Target, the Big-1 domain of intimin from Escherichia coli O127:H6: ITEIKADKTTAVANGQDAITYTVKVMKGDKPVSNQEVTFTTTLGKLSNSTEKTDTNGYAKVTLTSTTPGKSLVSARVSDVAVDVKAPEVEFF

Starting binder, an antibody Fv: VH: EVQLVQSGAEVKKPGSSVKVSCKASGGSFSKSPISWVRQAPGQGLEWMGGIIPYFEIINYAQKFQGRVTITADESTSTAYMELSSLRSEDTAVYYCARQVLTEDGKSFYSWGQGTLVTVSS VL: NFMLTQPHSVSESPGKTVTISCTRSSGSISNYFVYWYQQRPGSAPTTVIYRDNERPSGVPDRFSGSIDSSSNSASLTISGLKTEDEADYYCQSDTGSVYTYVFGGGTKLTVL

This is the structural model for those sequences.
């Protein structure tokens, strides 16, 4: 994973206001398509725990929460023992 | 069982190069990150660089950029670190360290035994 | 560039609890994973904490890691200290570029 981003750092804790996380997977200078990526979170509900990369090497999940608080999402390529931490976000 | 066995100690002259090997066993070699870390006598640990063979990712600490080359041979499950233009301050123990994902989803770091490189005139 | 600052030494009695700090000089420590390593004299390092607060198999649960965003620091806490815990301890964190790292200066733990 060469990149992990969140589209915003705050959201409303109403179970519907979603934060979108995007990861990019590269092999050398080339994107890797159809690569399974595993996501975890400390707070809230992910739209899916795994997603596969598209033809440009991107995988996306959304995070919602009904509980206020800070959330840390991390991601790894499934089967690879390296995790990348997303920016910390907060639900109000 | 994950093990890392490094090549033996070396004595080098200033201006020369050294290439240290790190043979890995257990787990997936290509999907396990390998870092190179050195420790000068009486000093702390210093990250030099790392490789993830599966992704063809090689990164170096800025201090070593241009002098260090990290490679891997998947057919022998061996990583290499070559340091060029050696100086006396490069005298250190050089470690490889490997992170392997277990079946229960936990990560495991294994360290090699270390390779002493002595640079003297 | 940034630094990870650790105390040079700490000491405590067997059975007690010690905390070793690791302060990041720039960037938020909460945005990067922190790792902790133990090194006994004459030995290679071993990992005691990864991903801020997780333990590899075989590491006792008396070792714990934590993050404090307000002081921009990570902590390694060792409870129920044993004489075998006497070692050097290093923190490690990300430089902001993915898969690049820096070590803290190290902390000598003495168990008296």
């Amino acid at each position: 994973i060469t990149e992990i981003k969140a589209d915003k750092t705050t959201a409303v804790a109403n179970g519907q206001d979603a934060i979108t996380y995007t990861v990019k997977v590269m092999k050398g200078d080339k994107p890797v398509s159809n690569q399974e990526v595993t996501f975890t979170t400390t707070l809230g509900k992910l739209s899916n725990s795994t997603e596969k990369t598209d033809t440009n090497g991107y995988a996306k999940v959304t995070l919602t929460s009904t509980t206020p608080g800070k959330s840390l999402v991390s991601a790894r390529v499934s089967d690879v023992a390296v995790d990348v931490k997303a920016p910390e976000v907060e639900f109000f | 069982e994950v093990q890392l066995v490094q090549s033996g100690a070396e004595v080098k002259k200033p201006g020369s190069s050294v290439k240290v090997s790190c043979k890995a066993s257990g787990g997936s070699f290509s999907k396990s990150p390998i870092s190179w870390v050195r420790q000068a006598p009486g000093q702390g640990l210093e990250w030099m660089g790392g490789i993830i063979p599966y992704f063809e990712i090689i990164n170096y600490a800025q201090k070593f950029q241009g002098r260090v080359t990290i490679t891997a041979d998947e057919s022998t499950s061996t990583a290499y670190m070559e340091l060029s233009s050696l100086r006396s301050e490069d005298t250190a123990v050089y470690y490889c360290a490997r992170q392997v994902l277990t079946e229960d989803g936990k990560s495991f770091y294994s360290w090699g035994q270390g390779t002493l490189v002595t640079v003297s005139s | 560039n940034f630094m990870l600052t650790q105390p040079h030494s700490v000491s405590e009695s067997p059975g007690k609890t010690v905390t070793i700090s690791c302060t990041r000089s720039s960037g938020s420590i909460s945005n990067y994973f922190v790792y902790w390593y133990q090194q006994r004299p004459g030995s290679a390092p071993t990992t005691v904490i990864y991903r801020d607060n997780e333990r590899p198999s075989g590491v006792p649960d008396r070792f714990s890691g934590s993050i404090d965003s307000s002081s921009n620091s990570a902590s390694l806490t060792i409870s129920g200290l044993k004489t075998e815990d006497e070692a050097d301890y290093y923190c490690q964190s990300d430089t902001g570029s993915v898969y690049t790292y820096v070590f803290g200066g190290g902390t000598k733990l003495t168990v008296l």

Binder residues are marked HC (heavy chain) or LC (light chain), and unmarked residues are the target's. Numbering runs sequentially along each chain. All structures and outcomes here are computed predictions, and none has been confirmed by experiment.

The site centers on the target stretch D79 to K85, where nonpolar V80, A81 and V82 lie between charged residues. At the start, HC P33, HC F55 and HC L101 cover this nonpolar middle. Salt bridges flank it, joining HC K31 to D79, LC R51 to D83 and LC D52 to K85.

## Step 1: CDR-H3 and CDR-L3

Is HC Q99K/D104N with LC S97N a predicted upgrade?

Result: No, more of a sidegrade. HC K99 still rests against A81 but loses the glutamine's hydrogen bond to that backbone. The other two positions make no lasting contact before or after. The starting design stays.

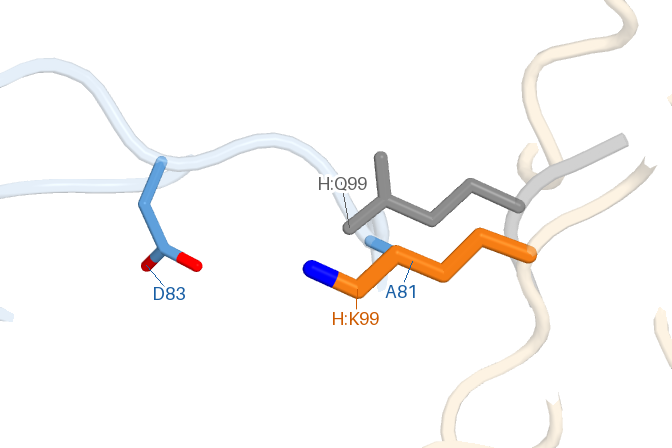
HC Q99K beside A81 and D83, with the old side chain gray, the new one orange and target residues blue. Throughout, dashed lines are the polar contacts of just the one model drawn; the text counts only contacts that most of the models share.

## Step 2: All three heavy-chain loops

Weaker or stronger in the prediction: the binder with HC S32H/I57K/Q99K?

Result: Stronger, and it becomes the best design so far. HC H32 grazes A81, where serine had no steady contact. HC K99 again lies against A81 without the hydrogen bond, and HC position 57 stays off the target. Nearby, HC K31 gains a backbone-to-backbone hydrogen bond with A81 and HC Y54 meets V80, while HC F55 leaves V25. A closer fit around V80 and A81 may explain the gain, but no single mutation can take the credit.

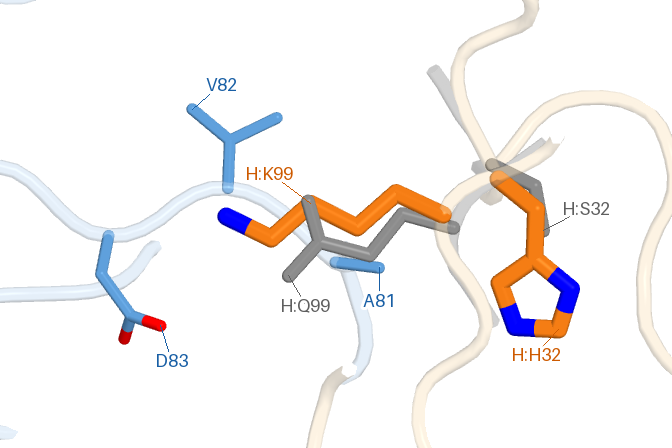
HC Q99K and HC S32H near A81, V82 and D83.

## Step 3: Methionine in CDR-H1

Would HC K31M be expected to strengthen the binder's grip?

Result: No, it weakens the modelled grip. Methionine keeps the lysine's contacts with D79, V80 and the A81 backbone, but carries no charge. Losing a positive charge beside acidic D79 may matter, even though the lysine shows no salt bridge in this comparison. HC L101 also slips off R76 and D79.

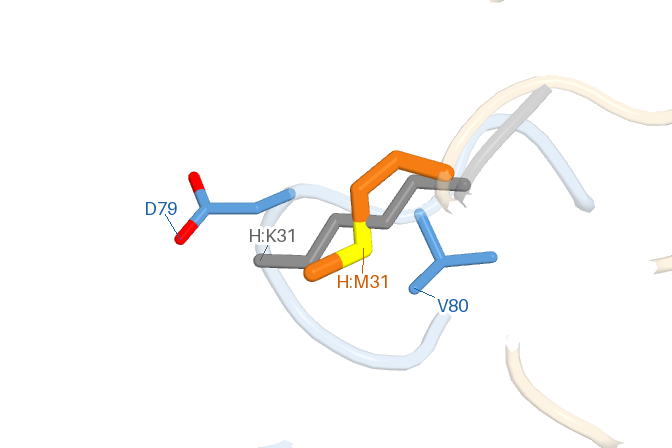
HC K31M beside D79 and V80.

## Step 4: Phenylalanine in CDR-H2

Is the HC Y54F variant predicted to bind more strongly?

Result: No, it appears comparable and is not kept. Removing the hydroxyl ends a hydrogen bond to Q35, but the ring stays on V80 and now lies against Q35 and V77. The added packing may offset the lost bond.

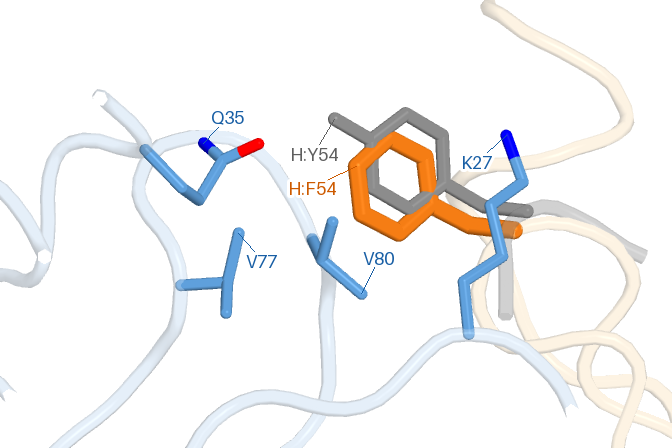
HC Y54F among K27, Q35, V77 and V80.

## Step 5: Asparagine in CDR-H3

Would HC D104N be expected to bind better or worse than the best design so far?

Result: Slightly better, and it is carried forward. The mutation removes a negative charge with little change in shape. Neither side chain holds a contact with the target, so the contacts do not explain the gain.

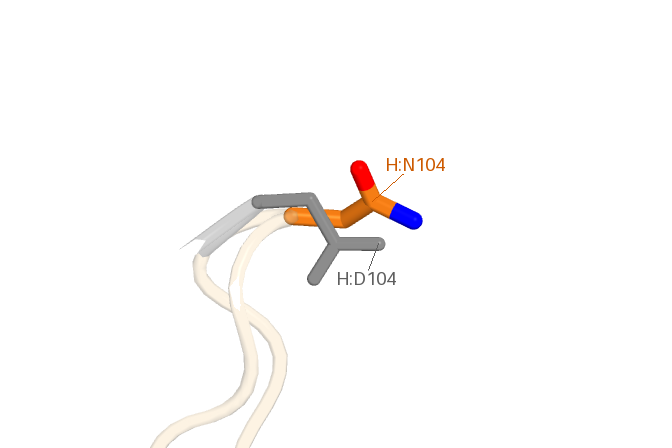
HC D104N, with no target residue close enough to draw.

## Step 6: Methionine in CDR-L3

Should LC S97M be considered a predicted gain-of-binding variant?

Result: No, it is predicted to lose a little binding. Neither serine nor methionine engages the target. New contacts appear elsewhere, including a salt bridge from HC E56 to K27, which leaves the small loss unexplained.

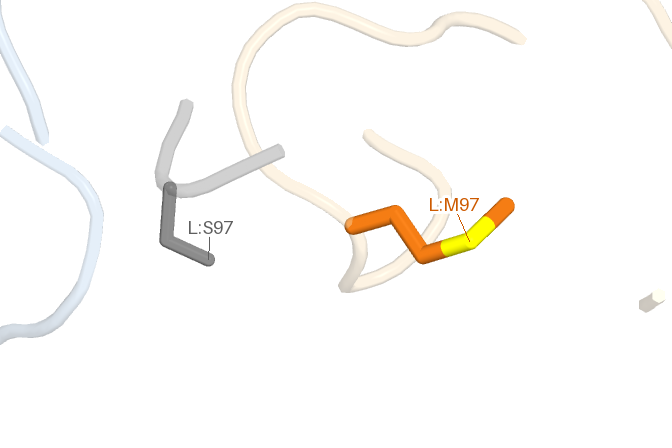
LC S97M, with the old binder overlaid on the new pose and no target residue near enough to draw.

## Step 7: CDR-H1 and CDR-H3

Is HC H32Y/K99L/L101T a predicted upgrade?

Result: No, a downgrade. HC Y32 and HC L99 both stay on A81, and the leucine adds V82. HC T101, however, only brushes R76 and A81, where leucine sat against D79 and A81. The shorter, more polar threonine may cover this patch poorly, although its effect cannot be separated from the other two.

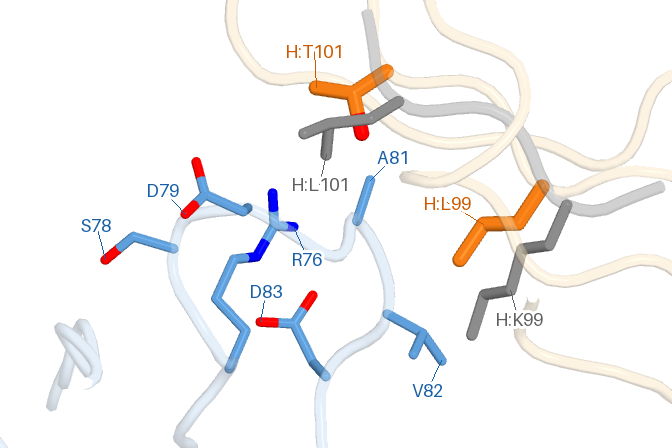
HC K99L/L101T near R76, D79, A81 and V82.

## Step 8: Arginine in CDR-H3

Weaker or stronger in the prediction: the binder with HC K99R?

Result: Weaker. Arginine preserves the charge and the A81 contact, but LC Y99 loses its packing against I1, and LC R51 comes close to the similarly charged R76. The bulkier arginine tip may shift the fit across the interface.

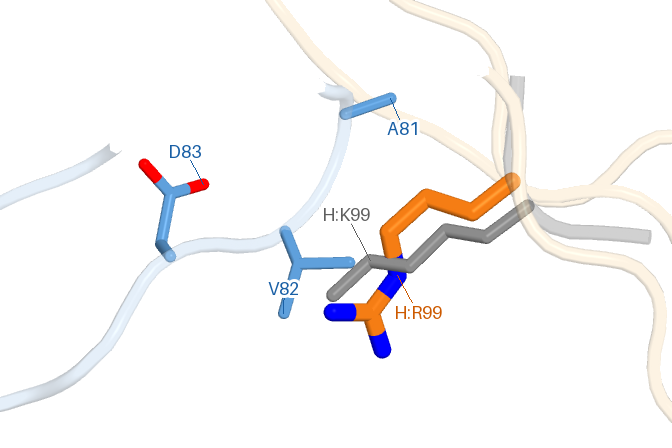
HC K99R beside A81, V82 and D83.

## Step 9: Valine in CDR-H2

Would HC Y54V tighten the modelled grip?

Result: No, predicted binding stays roughly where it was, and tyrosine is retained. Valine gives up the hydrogen bond to Q35 but still reaches V80. Together with step 4, this suggests that a nonpolar contact with V80 is enough here.

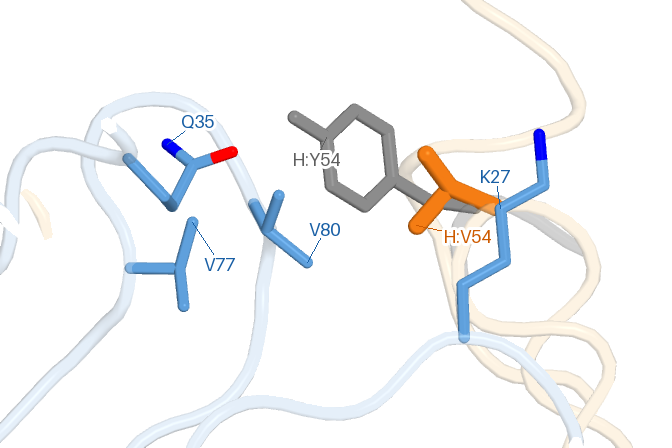
HC Y54V with K27, Q35, V77 and V80.

## Step 10: Leucine in CDR-L3

Is the LC G96L variant predicted to bind more strongly?

Result: No, it appears comparable, so glycine stays. Like glycine, the leucine finds no steady partner on the target, so its added nonpolar surface probably goes unused.

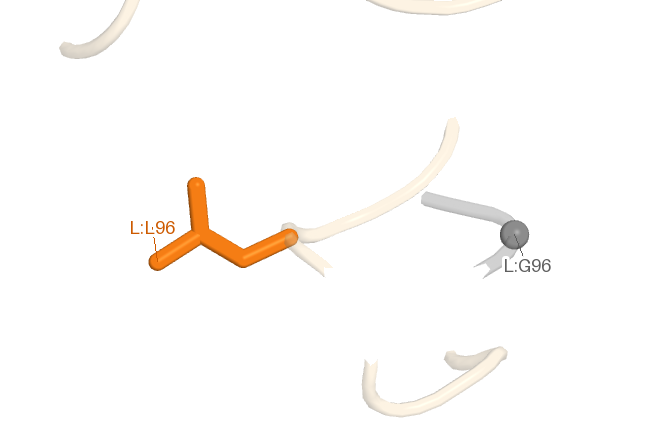
LC G96L, with the old binder overlaid on the new pose and no target residue within drawing range.

## Step 11: CDR-L1 and CDR-L3

Would LC N31S/F33Y/Y99H be expected to bind better or worse than the best design so far?

Result: Slightly worse. LC Y33 keeps the ring against S74, D83 and K85 and adds a hydrogen bond to S74. LC S31 loses the asparagine's bond to the E88 backbone and only skims K85, while LC H99 holds V82 but lets go of I1. These losses may just outweigh the new bond.

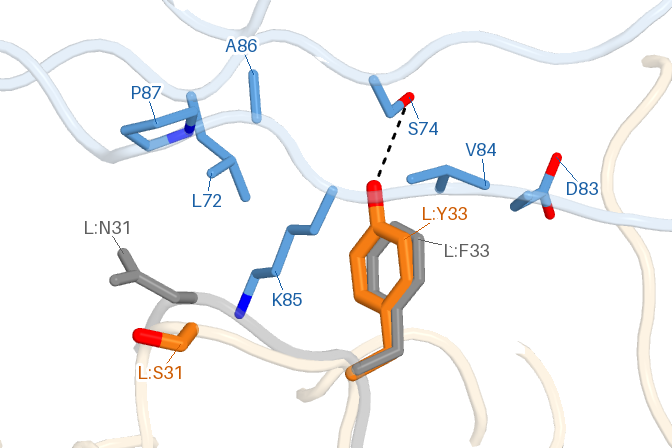
LC N31S/F33Y near S74, D83, V84 and K85.

## Step 12: Glycine in CDR-L1

Should LC S30G count as a predicted gain in binding?

Result: No, the computed effect is neutral, and serine stays. This position hydrogen-bonds to K85 through its backbone, and glycine does the same, which probably makes the side chain dispensable.

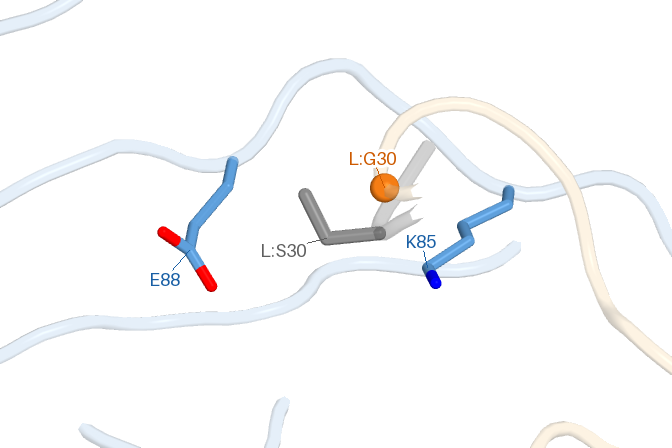
LC S30G beside K85 and E88.

## Step 13: Asparagine in CDR-H1

Is HC H32N a predicted upgrade?

Result: No, a sidegrade that is not kept. Histidine rests against A81, whereas the smaller asparagine hardly reaches it. Meanwhile HC K99 picks up V82 and HC L101 picks up V80, so these residues may make up the difference.

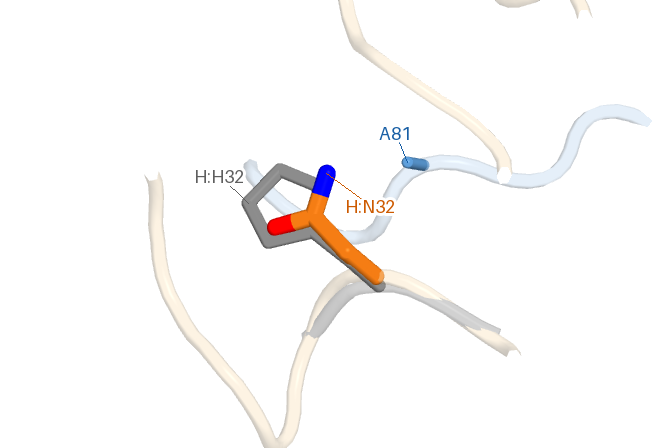
HC H32N next to A81.

## Step 14: Tyrosine in CDR-H1

Weaker or stronger in the prediction: the binder with HC K31Y?

Result: Weaker. Tyrosine preserves the packing against D79 and V80 and the backbone bond to A81, but cannot form the salt bridge with D79. As with methionine, a neutral side chain fills the space and fares worse, which points to a role for the charge.

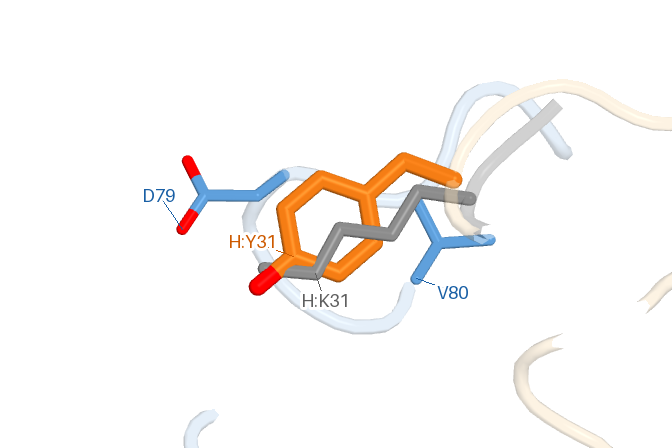
HC K31Y beside D79 and V80.

## Step 15: CDR-H2 revisited

Would HC Y54F strengthen the modelled grip now that HC N104 is in place?

Result: No, predicted binding again holds about level, and tyrosine stays. The ring keeps V80 and trades the Q35 hydrogen bond for packing against Q35 and V77. The salt bridge from HC K31 to D79 disappears at no clear cost, so a nearby positive charge may matter more than an exact pairing.

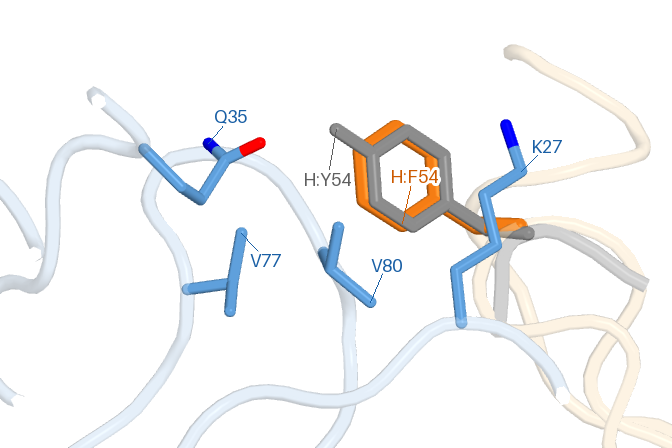
HC Y54F near K27, Q35, V77 and V80.

## Step 16: Charges on both chains

Is HC K31L with LC F33R/D52K predicted to bind more strongly?

Result: No, it is predicted to bind far more weakly. The binder cannot be placed reliably, so its new contacts are unknown. Previously, HC K31 paired with D79, LC D52 paired with K85, and LC F33 lay across S74, D83 and K85. Both LC mutations bring positive charge to positions that faced K85, making repulsion a plausible cause, though no one mutation can be blamed.

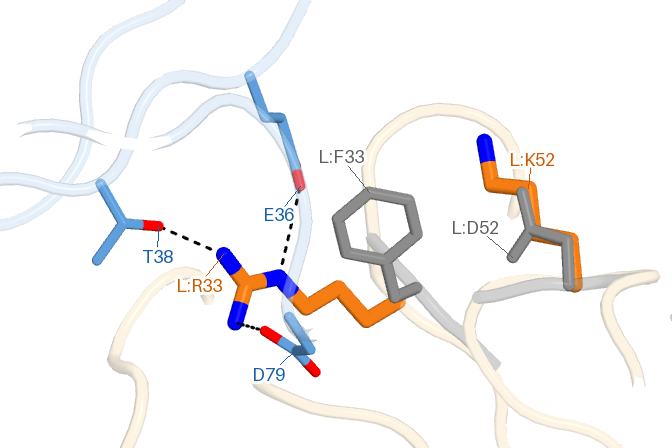
LC F33R/D52K with E36, T38 and D79, the old binder overlaid on the new pose.

## Step 17: CDR-H1, CDR-H3 and CDR-L3

Would HC H32S/E103S with LC Y99H be expected to bind better or worse than the best design so far?

Result: Worse. HC S32 loses the histidine's contact with A81. LC H99 keeps V82 and the hydrogen bond to the I1 backbone, but no longer packs against I1. HC position 103 is off the target either way. Reduced packing may be responsible, though the three effects remain entangled.

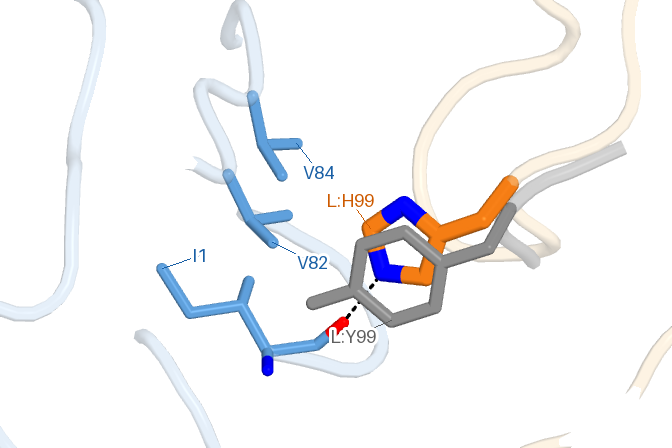
LC Y99H beside I1, V82 and V84.

## Step 18: Tryptophan in CDR-H2

Should HC I52W be considered a predicted gain-of-binding variant?

Result: Yes, it gains predicted binding and is kept. Tryptophan, like isoleucine, only grazes V82. However, HC F55 now settles against V82, while LC Y99 leaves both V82 and I1. The large ring may work indirectly by repositioning its loop, since its own contacts do not explain the gain.

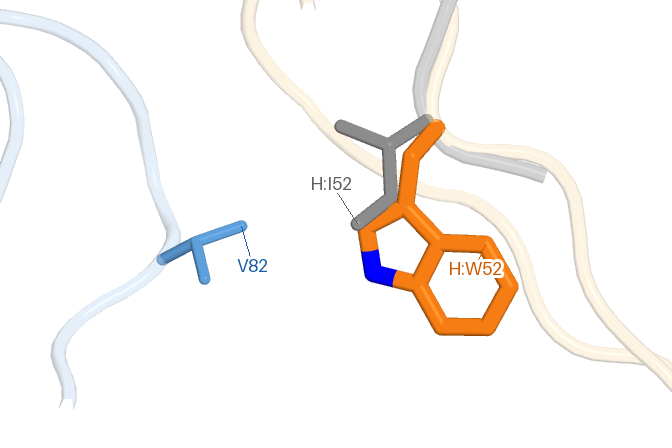
HC I52W next to V82.

## What this target wants

The best design overall carries HC S32H/I52W/I57K/Q99K/D104N, from steps 2, 5 and 18, with an unchanged light chain. It is predicted to bind far better than the start, and its interface is modelled with confidence.

Final binder: VH: EVQLVQSGAEVKKPGSSVKVSCKASGGSFSKHPISWVRQAPGQGLEWMGGIWPYFEKINYAQKFQGRVTITADESTSTAYMELSSLRSEDTAVYYCARKVLTENGKSFYSWGQGTLVTVSS VL: NFMLTQPHSVSESPGKTVTISCTRSSGSISNYFVYWYQQRPGSAPTTVIYRDNERPSGVPDRFSGSIDSSSNSASLTISGLKTEDEADYYCQSDTGSVYTYVFGGGTKLTVL

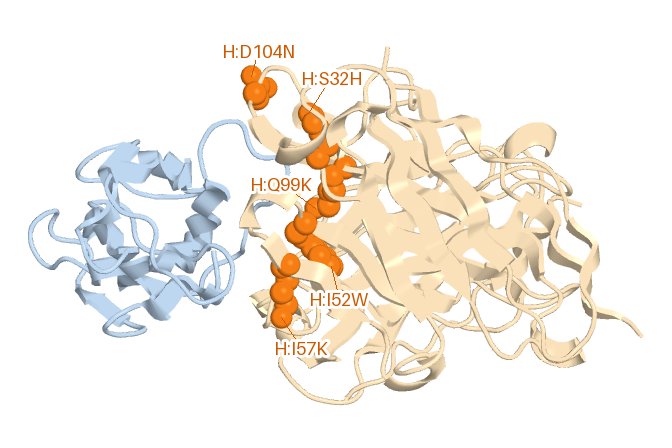
The whole final complex, with the target pale blue, the binder pale orange and side chains that differ from the start as orange spheres.

The predictions favor close coverage of the target's nonpolar patch. HC F55 lies on V77, V80 and V82, HC P33 on A81 and V82, and HC K99 and HC L101 on A81. Tryptophan is preferred to isoleucine at HC position 52. HC position 54 accepts tyrosine, phenylalanine or valine against V80, and HC position 32 accepts histidine or asparagine.

Around that patch, they favor complementary charges. The best-supported case is HC K31 near D79. The final interface also retains LC R51 against D83 and LC D52 against K85, with the aromatic LC F33 alongside, although none of these three is tested alone. Away from direct contact, neutral asparagine is slightly preferred to aspartate at HC position 104.

The predictions argue against neutral replacements for HC K31 and against arginine at HC position 99. More tentatively, because the evidence comes from combined mutations, they disfavor shortening HC L101 and placing positive charge opposite K85.